The target is the archaeal large ribosomal subunit protein uL23: MKNRQILKFTHLTEKAMNNVERLNELVFVADIKASKPEIKKAIEDEYKVKVIRINTTIDQKKRKKVTVRLSEDNPAIDIATRLGMI

The starting design is a 76-residue minibinder: SPAPTPEGIRAEEELRARVQEVATQEMGTRRERTELMYKALRVLKKIDRGEDFGREFEALVRAYDRLVADWRRRNQ

Modelled complex:
């Protein structure tokens, strides 16, 4: 109960796959209560990457959708693969 | 996107399994893995679009199987 999972991953949609290739971006769902700083820190600490941009939106189902762009030194495809998103 | 076909579902499952195995065991060089992962992404997009993927899928499976076989030989 104290180990809250901030990020939830699923297989990439085609649109998300295009973002990985073209923009070096990942899209996933985060805990609705997680803030941008918390999400950024979780990603950077867990995967040893630099997040250069993070955006969040809340969809109609009250899910927090997160888009992160990684530095070019951190190919998003490598991270997506390790997370089972591909 | 179009409804998945049985062939597309099977191809997707087989490809994802190979991608995951190679990544988990860190088989081959980083460059080899990255090149194959981008090719896998392209095939997965074709499957999602309902486009013809058969020849490219077969070639990619052979490339993964060669990488795995080479890795196993060097590590055992």
């Amino acid at each position: 109960m104290k180990n809250r999972q901030i990020l939830k991953f699923t297989h990439l949609t085609e649109k998300a796959m295009n973002n990985v290739e073209r923009l070096n971006e990942l899209v996933f769902v985060a805990d609705i209560k997680a803030s941008k700083p918390e999400i950024k820190k979780a990603i950077e600490d867990e995967y040893k990457v630099k997040v250069i941009r993070i955006n969040t939106t809340i969809d109609q189902k009250k899910r927090k959708k997160v888009t992160v762009r990684l530095s070019e030194d951190n190919p998003a495809i490598d991270i997506a693969t390790r997370l089972g998103m591909i | 996107s179009p409804a998945p076909t049985p062939e597309g579902i099977r191809a997707e499952e087989e490809l994802r399994a190979r991608v995951q195995e190679v990544a988990t065991q860190e088989m081959g060089t980083r460059r080899e893995r990255t090149e194959l992962m981008y090719k896998a992404l392209r095939v997965l997009k074709k499957i999602d679009r309902g486009e013809d993927f058969g020849r490219e899928f077969e070639a990619l499976v052979r490339a993964y199987d060669r990488l795995v076989a080479d890795w196993r030989r060097r590590n055992q």

The target site has two stretches. One includes loop residue His11 and helical Glu14, Met17, Asn18, Val20 and Glu21. The other includes helical Ile77, Asp78, Thr81 and Arg82, flanked by loop residues Pro75, Gly84, Met85 and Ile86. All structures and binding effects here are computed, not measured.

## Round 1: Position 37

Binder Met37, in helix 2, changes to Asn; the starting design has no reliable pose to show its contacts. The replacement is predicted to stabilize the complex greatly, and this becomes the current lead. Asn37 rests against target Ile77 and Thr81, where a shorter, polar side chain probably fits more easily.

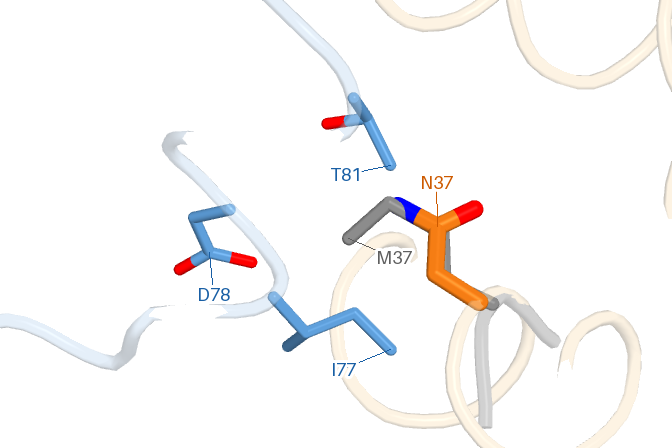
Met37 (gray) to Asn (orange), with target Ile77, Asp78 and Thr81 (blue). In every panel, a dashed line is a polar contact in that particular model; only those that persist from model to model count as bonds in the text.

## Round 2: Positions 16, 42 and 49

The binder replacements are Arg16 to Lys, Arg42 to Leu and Arg49 to Gln. Arg16 touches target His11 and Ile86; Arg42 and Arg49 form salt bridges with target Glu21 and Glu14, respectively. The set is expected to reduce affinity sharply and is dropped. Lys16 keeps only Ile86, Leu42 grazes Glu21, and Gln49 hydrogen-bonds to Glu14. Losing both charge pairs may explain the decline.

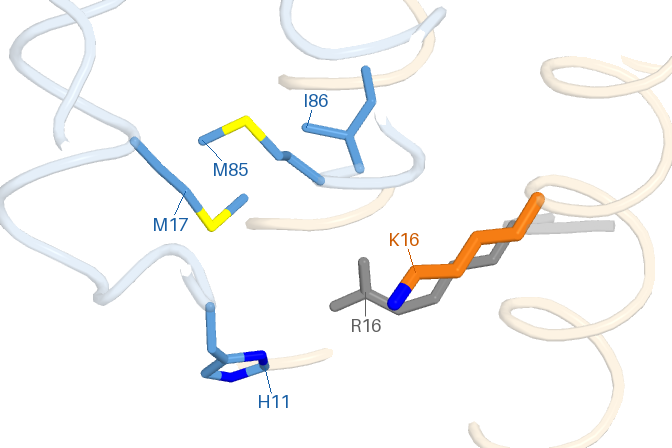
Arg16 to Lys, with target His11, Met17, Met85 and Ile86.

## Round 3: Positions 42 and 44

Binder Arg42, paired with target Glu21, changes to Met, and Leu44, against target Met17, to Phe. This is predicted to destabilize the complex, so the lead stands. Phe44 reaches target Ile86, but Met42 has no lasting partner, again suggesting that the salt bridge matters.

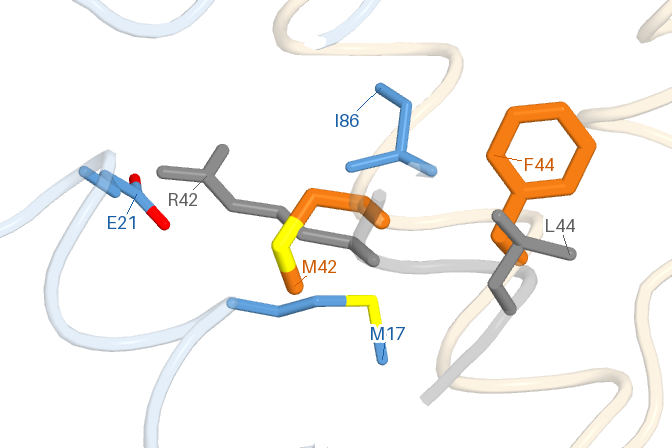
Leu44 to Phe and Arg42 to Met, with target Met17, Glu21 and Ile86.

## Round 4: Positions 30 and 45

Binder Arg30, salt-bridged to target Asp78, changes to Tyr. Lys45, which contacts target Glu14, Met17 and Asn18 and pairs with Glu21, changes to Asn. Much lower affinity is expected, and neither is kept. Tyr30 hydrogen-bonds to Asp78 and Asn45 to Asn18, but these neutral contacts probably cannot replace two salt bridges.

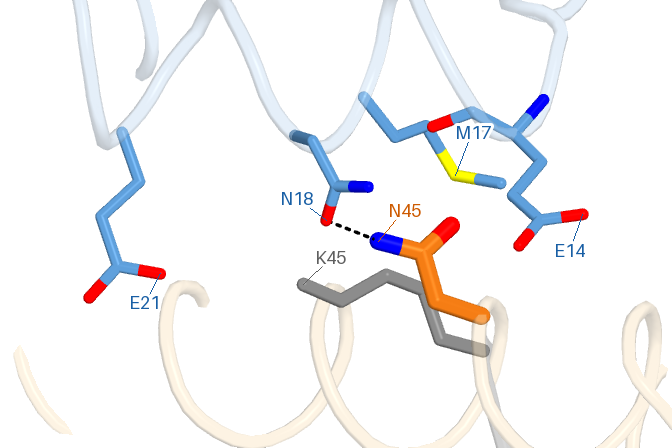
Lys45 to Asn, with target Glu14, Met17, Asn18 and Glu21.

## Round 5: Positions 23, 30 and 45

Binder Ala23, against target Thr81, changes to Leu, alongside Arg30 to Lys and Lys45 to Met at the same two salt bridges. The combination is expected to enhance affinity and becomes the current lead.

Leu23 meets target Arg82, Met45 lies against target Met17 and Asn18, and Lys30 only brushes target Asp73 and Asp78. Binder Asn37 gains a hydrogen bond to Asp78. Both bridges disappear here too, so neither is indispensable; added nonpolar packing may compensate.

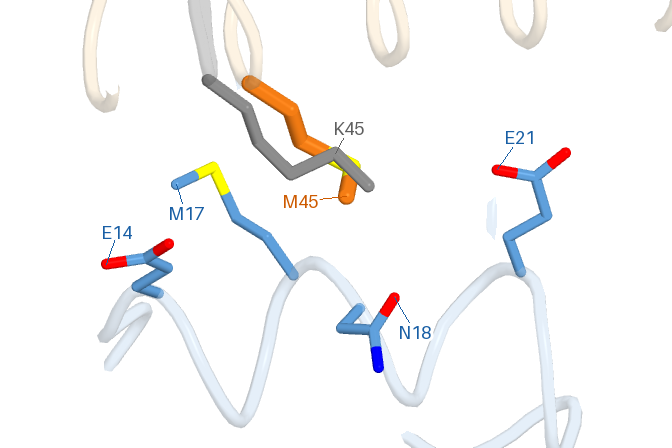
Lys45 to Met, with target Glu14, Met17, Asn18 and Glu21.

## Round 6: Positions 16, 38 and 45

The binder takes Arg16 to His, Tyr38 to Asp and Met45 to Arg. On the target, Arg16 holds Ile86, Tyr38 covers Glu21 and Ile77, and Met45 touches Met17 and Asn18. Strong destabilization is predicted, leaving the lead unchanged. No reliable pose emerges, though exchanging an aromatic ring for a negative charge near Glu21 plausibly contributes.

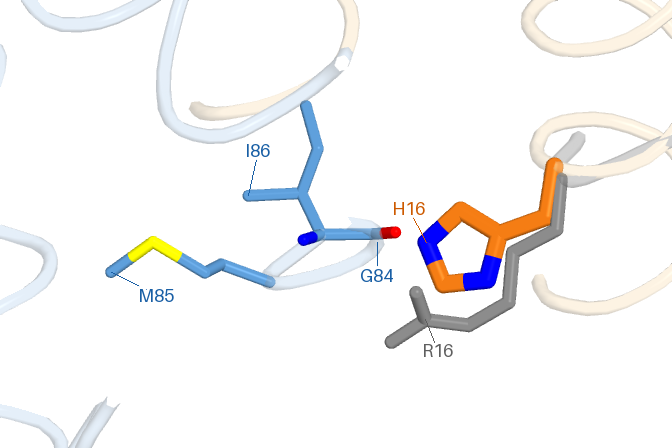
Arg16 to His, overlaid on the earlier pose, with target Gly84, Met85 and Ile86.

## Round 7: Positions 19, 23 and 37

Binder Val19, grazing target Thr81, changes to Arg; Leu23, against target Arg82, to Glu; and Asn37, contacting target Ile77, Asp78 and Thr81, to Ala. These are expected to reduce affinity greatly and are discarded. The binder's placement becomes uncertain, perhaps because new charges disturb packing while alanine removes a hydrogen bond.

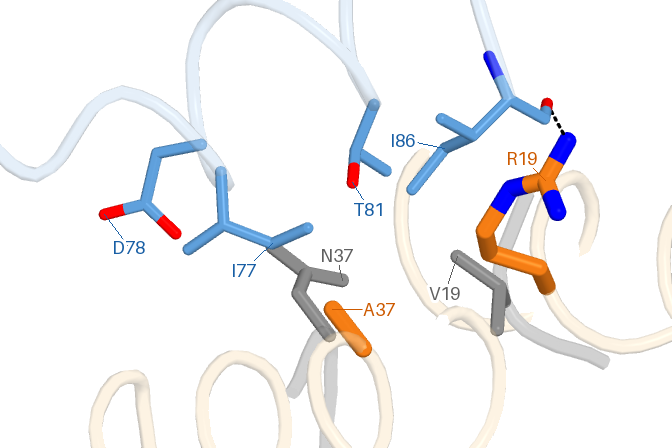
Asn37 to Ala and Val19 to Arg, with target Ile77, Asp78, Thr81 and Ile86.

## Round 8: Position 58

Binder Glu58, in helix 3 with no persistent target contact, changes to Asp. This is predicted to destabilize the complex markedly, and the lead stays. Asp58 also lacks a partner. Binder Asn37 loses its hydrogen bond to target Asp78, and Val19 settles against target Thr81, but the contacts do not explain so large an effect.

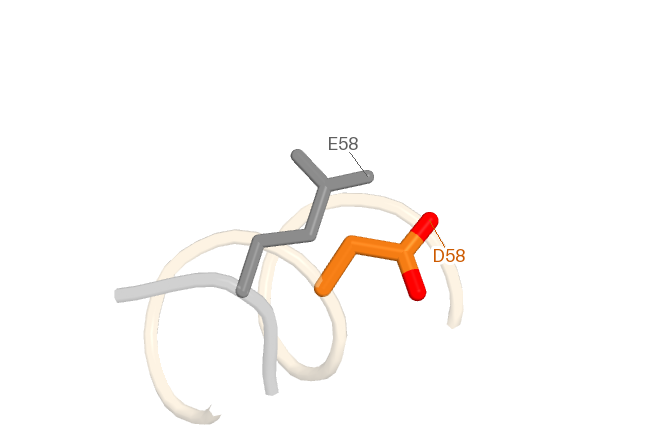
Glu58 to Asp, with no target residue close enough to show.

## Round 9: Positions 30 and 41

Binder Lys30, brushing target Asp73 and Asp78, changes to Tyr, and Leu41, seated on target Met17, Val20 and Ile77, to Gln. Expected affinity falls steeply, so both are dropped. There is no dependable pose; a polar amide probably suits that hydrophobic patch poorly, although Tyr30 may contribute.

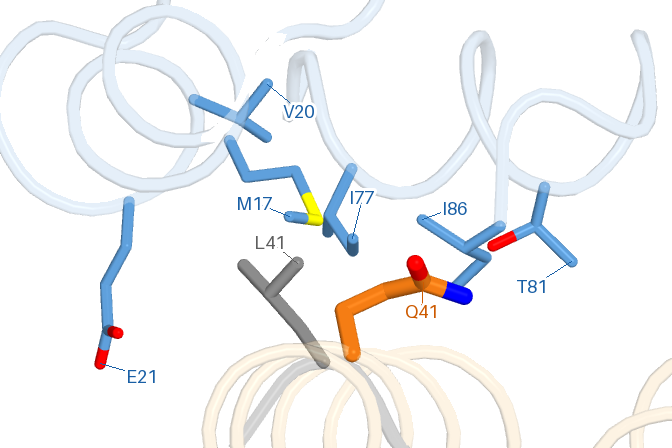
Leu41 to Gln, overlaid on the earlier pose, with target Met17, Val20, Ile77 and Ile86.

## Round 10: Positions 23, 42 and 45

The binder takes Leu23 to Met, Arg42 to Glu and Met45 to Val. On the target, Leu23 touches Arg82, Arg42 pairs with Glu21, and Met45 covers Met17 and Asn18. A far less stable complex is predicted, and the lead holds. Met23 shifts to target Thr81 and Val45 keeps both partners, but Glu42 sits near Glu21, likely turning attraction into repulsion.

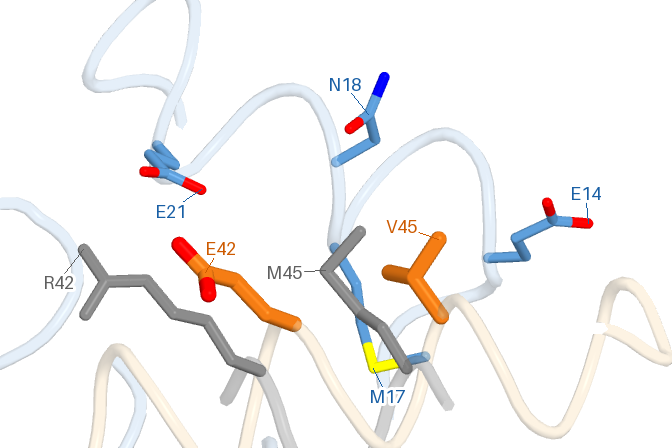
Met45 to Val and Arg42 to Glu, with target Glu14, Met17, Asn18 and Glu21.

## Round 11: Position 41

Binder Leu41, on target Met17, Val20 and Ile77, changes to Met. This alone is expected to reduce affinity substantially and is not kept. Met41 retains those partners and adds target Ile86, while binder Asn37 loses its bond to target Asp78. Leucine's branched shape may matter as well as its hydrophobicity.

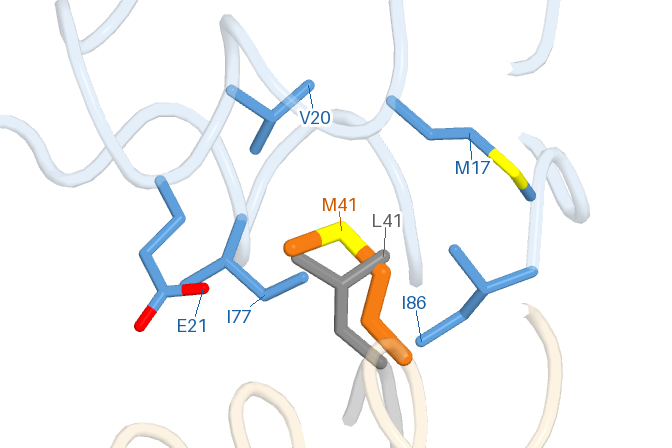
Leu41 to Met, with target Met17, Val20, Glu21, Ile77 and Ile86.

## Round 12: Positions 23 and 48

Binder Leu23, against target Arg82, changes to Tyr, and Asp48, near the like charge of target Glu14, to Ser. The pair is predicted to stabilize the complex and gives the new current lead. Tyr23 spans target Thr81 and Arg82, Ser48 touches Glu14, and binder Asn37 hydrogen-bonds to Thr81. Broader packing and relieved repulsion could both help; their effects are not separated.

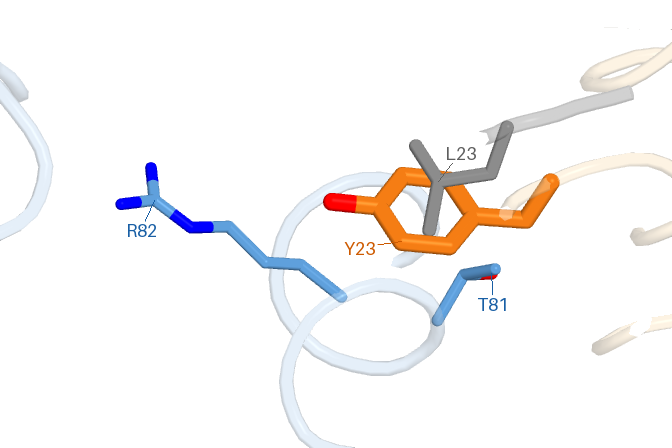
Leu23 to Tyr, with target Thr81 and Arg82.

## Round 13: Position 59

Binder Ala59, in helix 3 without a regular target partner, changes to Asp. Predicted affinity is essentially unchanged, and the lead keeps Ala. Asp59 also stays off the interface, presumably why its charge is tolerated.

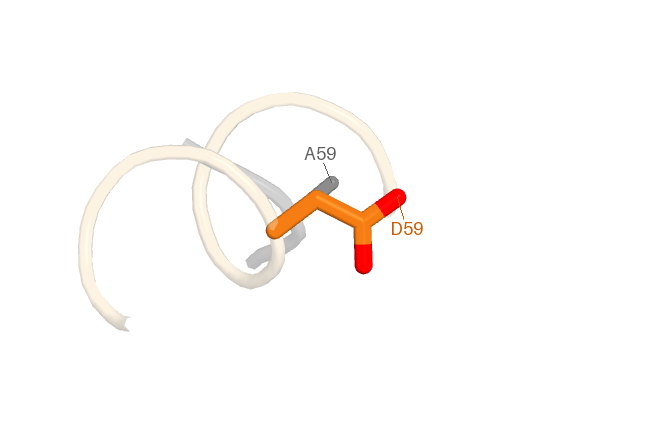
Ala59 to Asp, with no target residue close enough to show.

## Round 14: Positions 16, 23 and 41

Binder Arg16, on target His11 and Ile86, changes to Asp; Tyr23, on target Thr81 and Arg82, to Arg; and Leu41, now on target Met17, Val20 and Ile86, to Ala. The set is predicted to destabilize the complex severely and is discarded. No trustworthy pose remains. Alanine may leave a cavity, and Arg23 may repel Arg82.

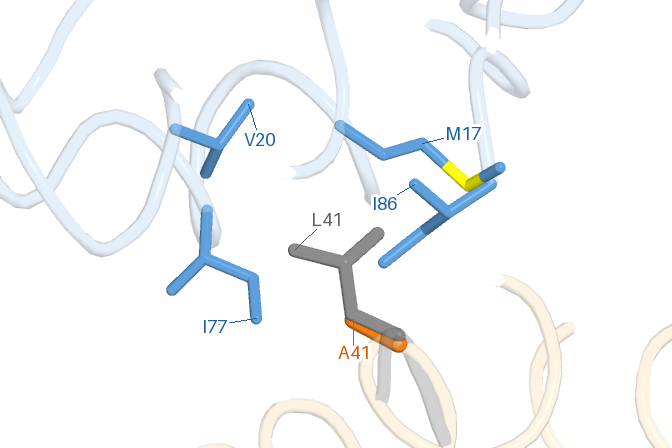
Leu41 to Ala, overlaid on the earlier pose, with target Met17, Val20, Ile77 and Ile86.

## Round 15: Position 25

Binder Gln25, in helix 1 with no lasting target contact, changes to Leu. Predicted stability stays about level, so the lead is retained. Binder Gln20 gains a hydrogen bond to the backbone of target Ile86, but Leu25 finds no partner, which probably explains its neutrality.

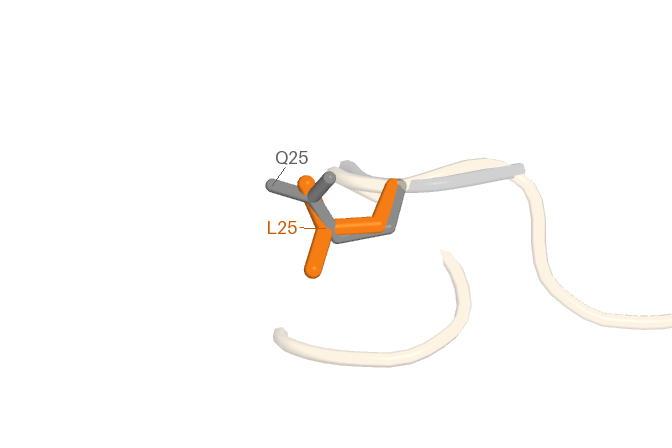
Gln25 to Leu, with no target residue close enough to show.

## Round 16: Positions 16 and 41

Binder Arg16, touching target His11 and Ile86, changes to Glu, and Leu41, against target Met17, Val20 and Ile86, to Val. Together they are expected to reduce affinity greatly, and neither is kept. The pose is again uncertain. Valine may be too short for the patch, and glutamate may be unwelcome near the target's C-terminus.

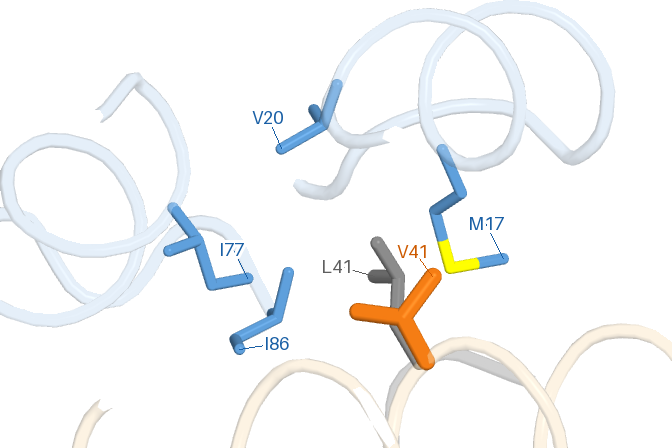
Leu41 to Val, with target Met17, Val20, Ile77 and Ile86.

## What the target wants

The best design, from round 12, carries Ala23 to Tyr, Arg30 to Lys, Met37 to Asn, Lys45 to Met and Asp48 to Ser. It has a confidently modelled interface and far higher predicted affinity than the start.

Its sequence is: SPAPTPEGIRAEEELRARVQEVYTQEMGTKRERTELNYKALRVLMKISRGEDFGREFEALVRAYDRLVADWRRRNQ

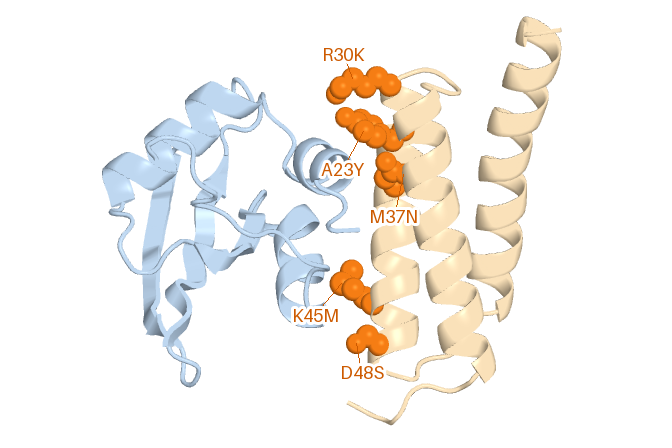
The final complex, with the target pale blue, the binder pale orange and side chains differing from the start as orange spheres.

The predictions favor an interface centered on binder helix 2. Asn37, the only gain traced to a single replacement, offers a compact amide to target Ile77 and Thr81. Leu41 suits the hydrophobic patch of target Met17, Val20 and Ile86, supported by binder Tyr38, Leu44 and Met45.

Around this center, they favor positive or neutral polar partners for the target's acids: binder Arg42 for Glu21, Arg49 and Ser48 for Glu14, and Lys30 (salt-bridged in the final model) and Thr34 for Asp78. From helix 1, Arg16 and Val19 cover target Ile86, Gln20 hydrogen-bonds to the backbone of target Thr81, and aromatic Tyr23 spans target Thr81 and Arg82.

The predictions argue against replacing binder Leu41, even conservatively. On evidence from combined replacements, they also disfavor losing binder Arg16 or Arg42 and placing acids at positions 38, 42 or 48. Positions outside the interface still need checking, as binder Glu58 shows.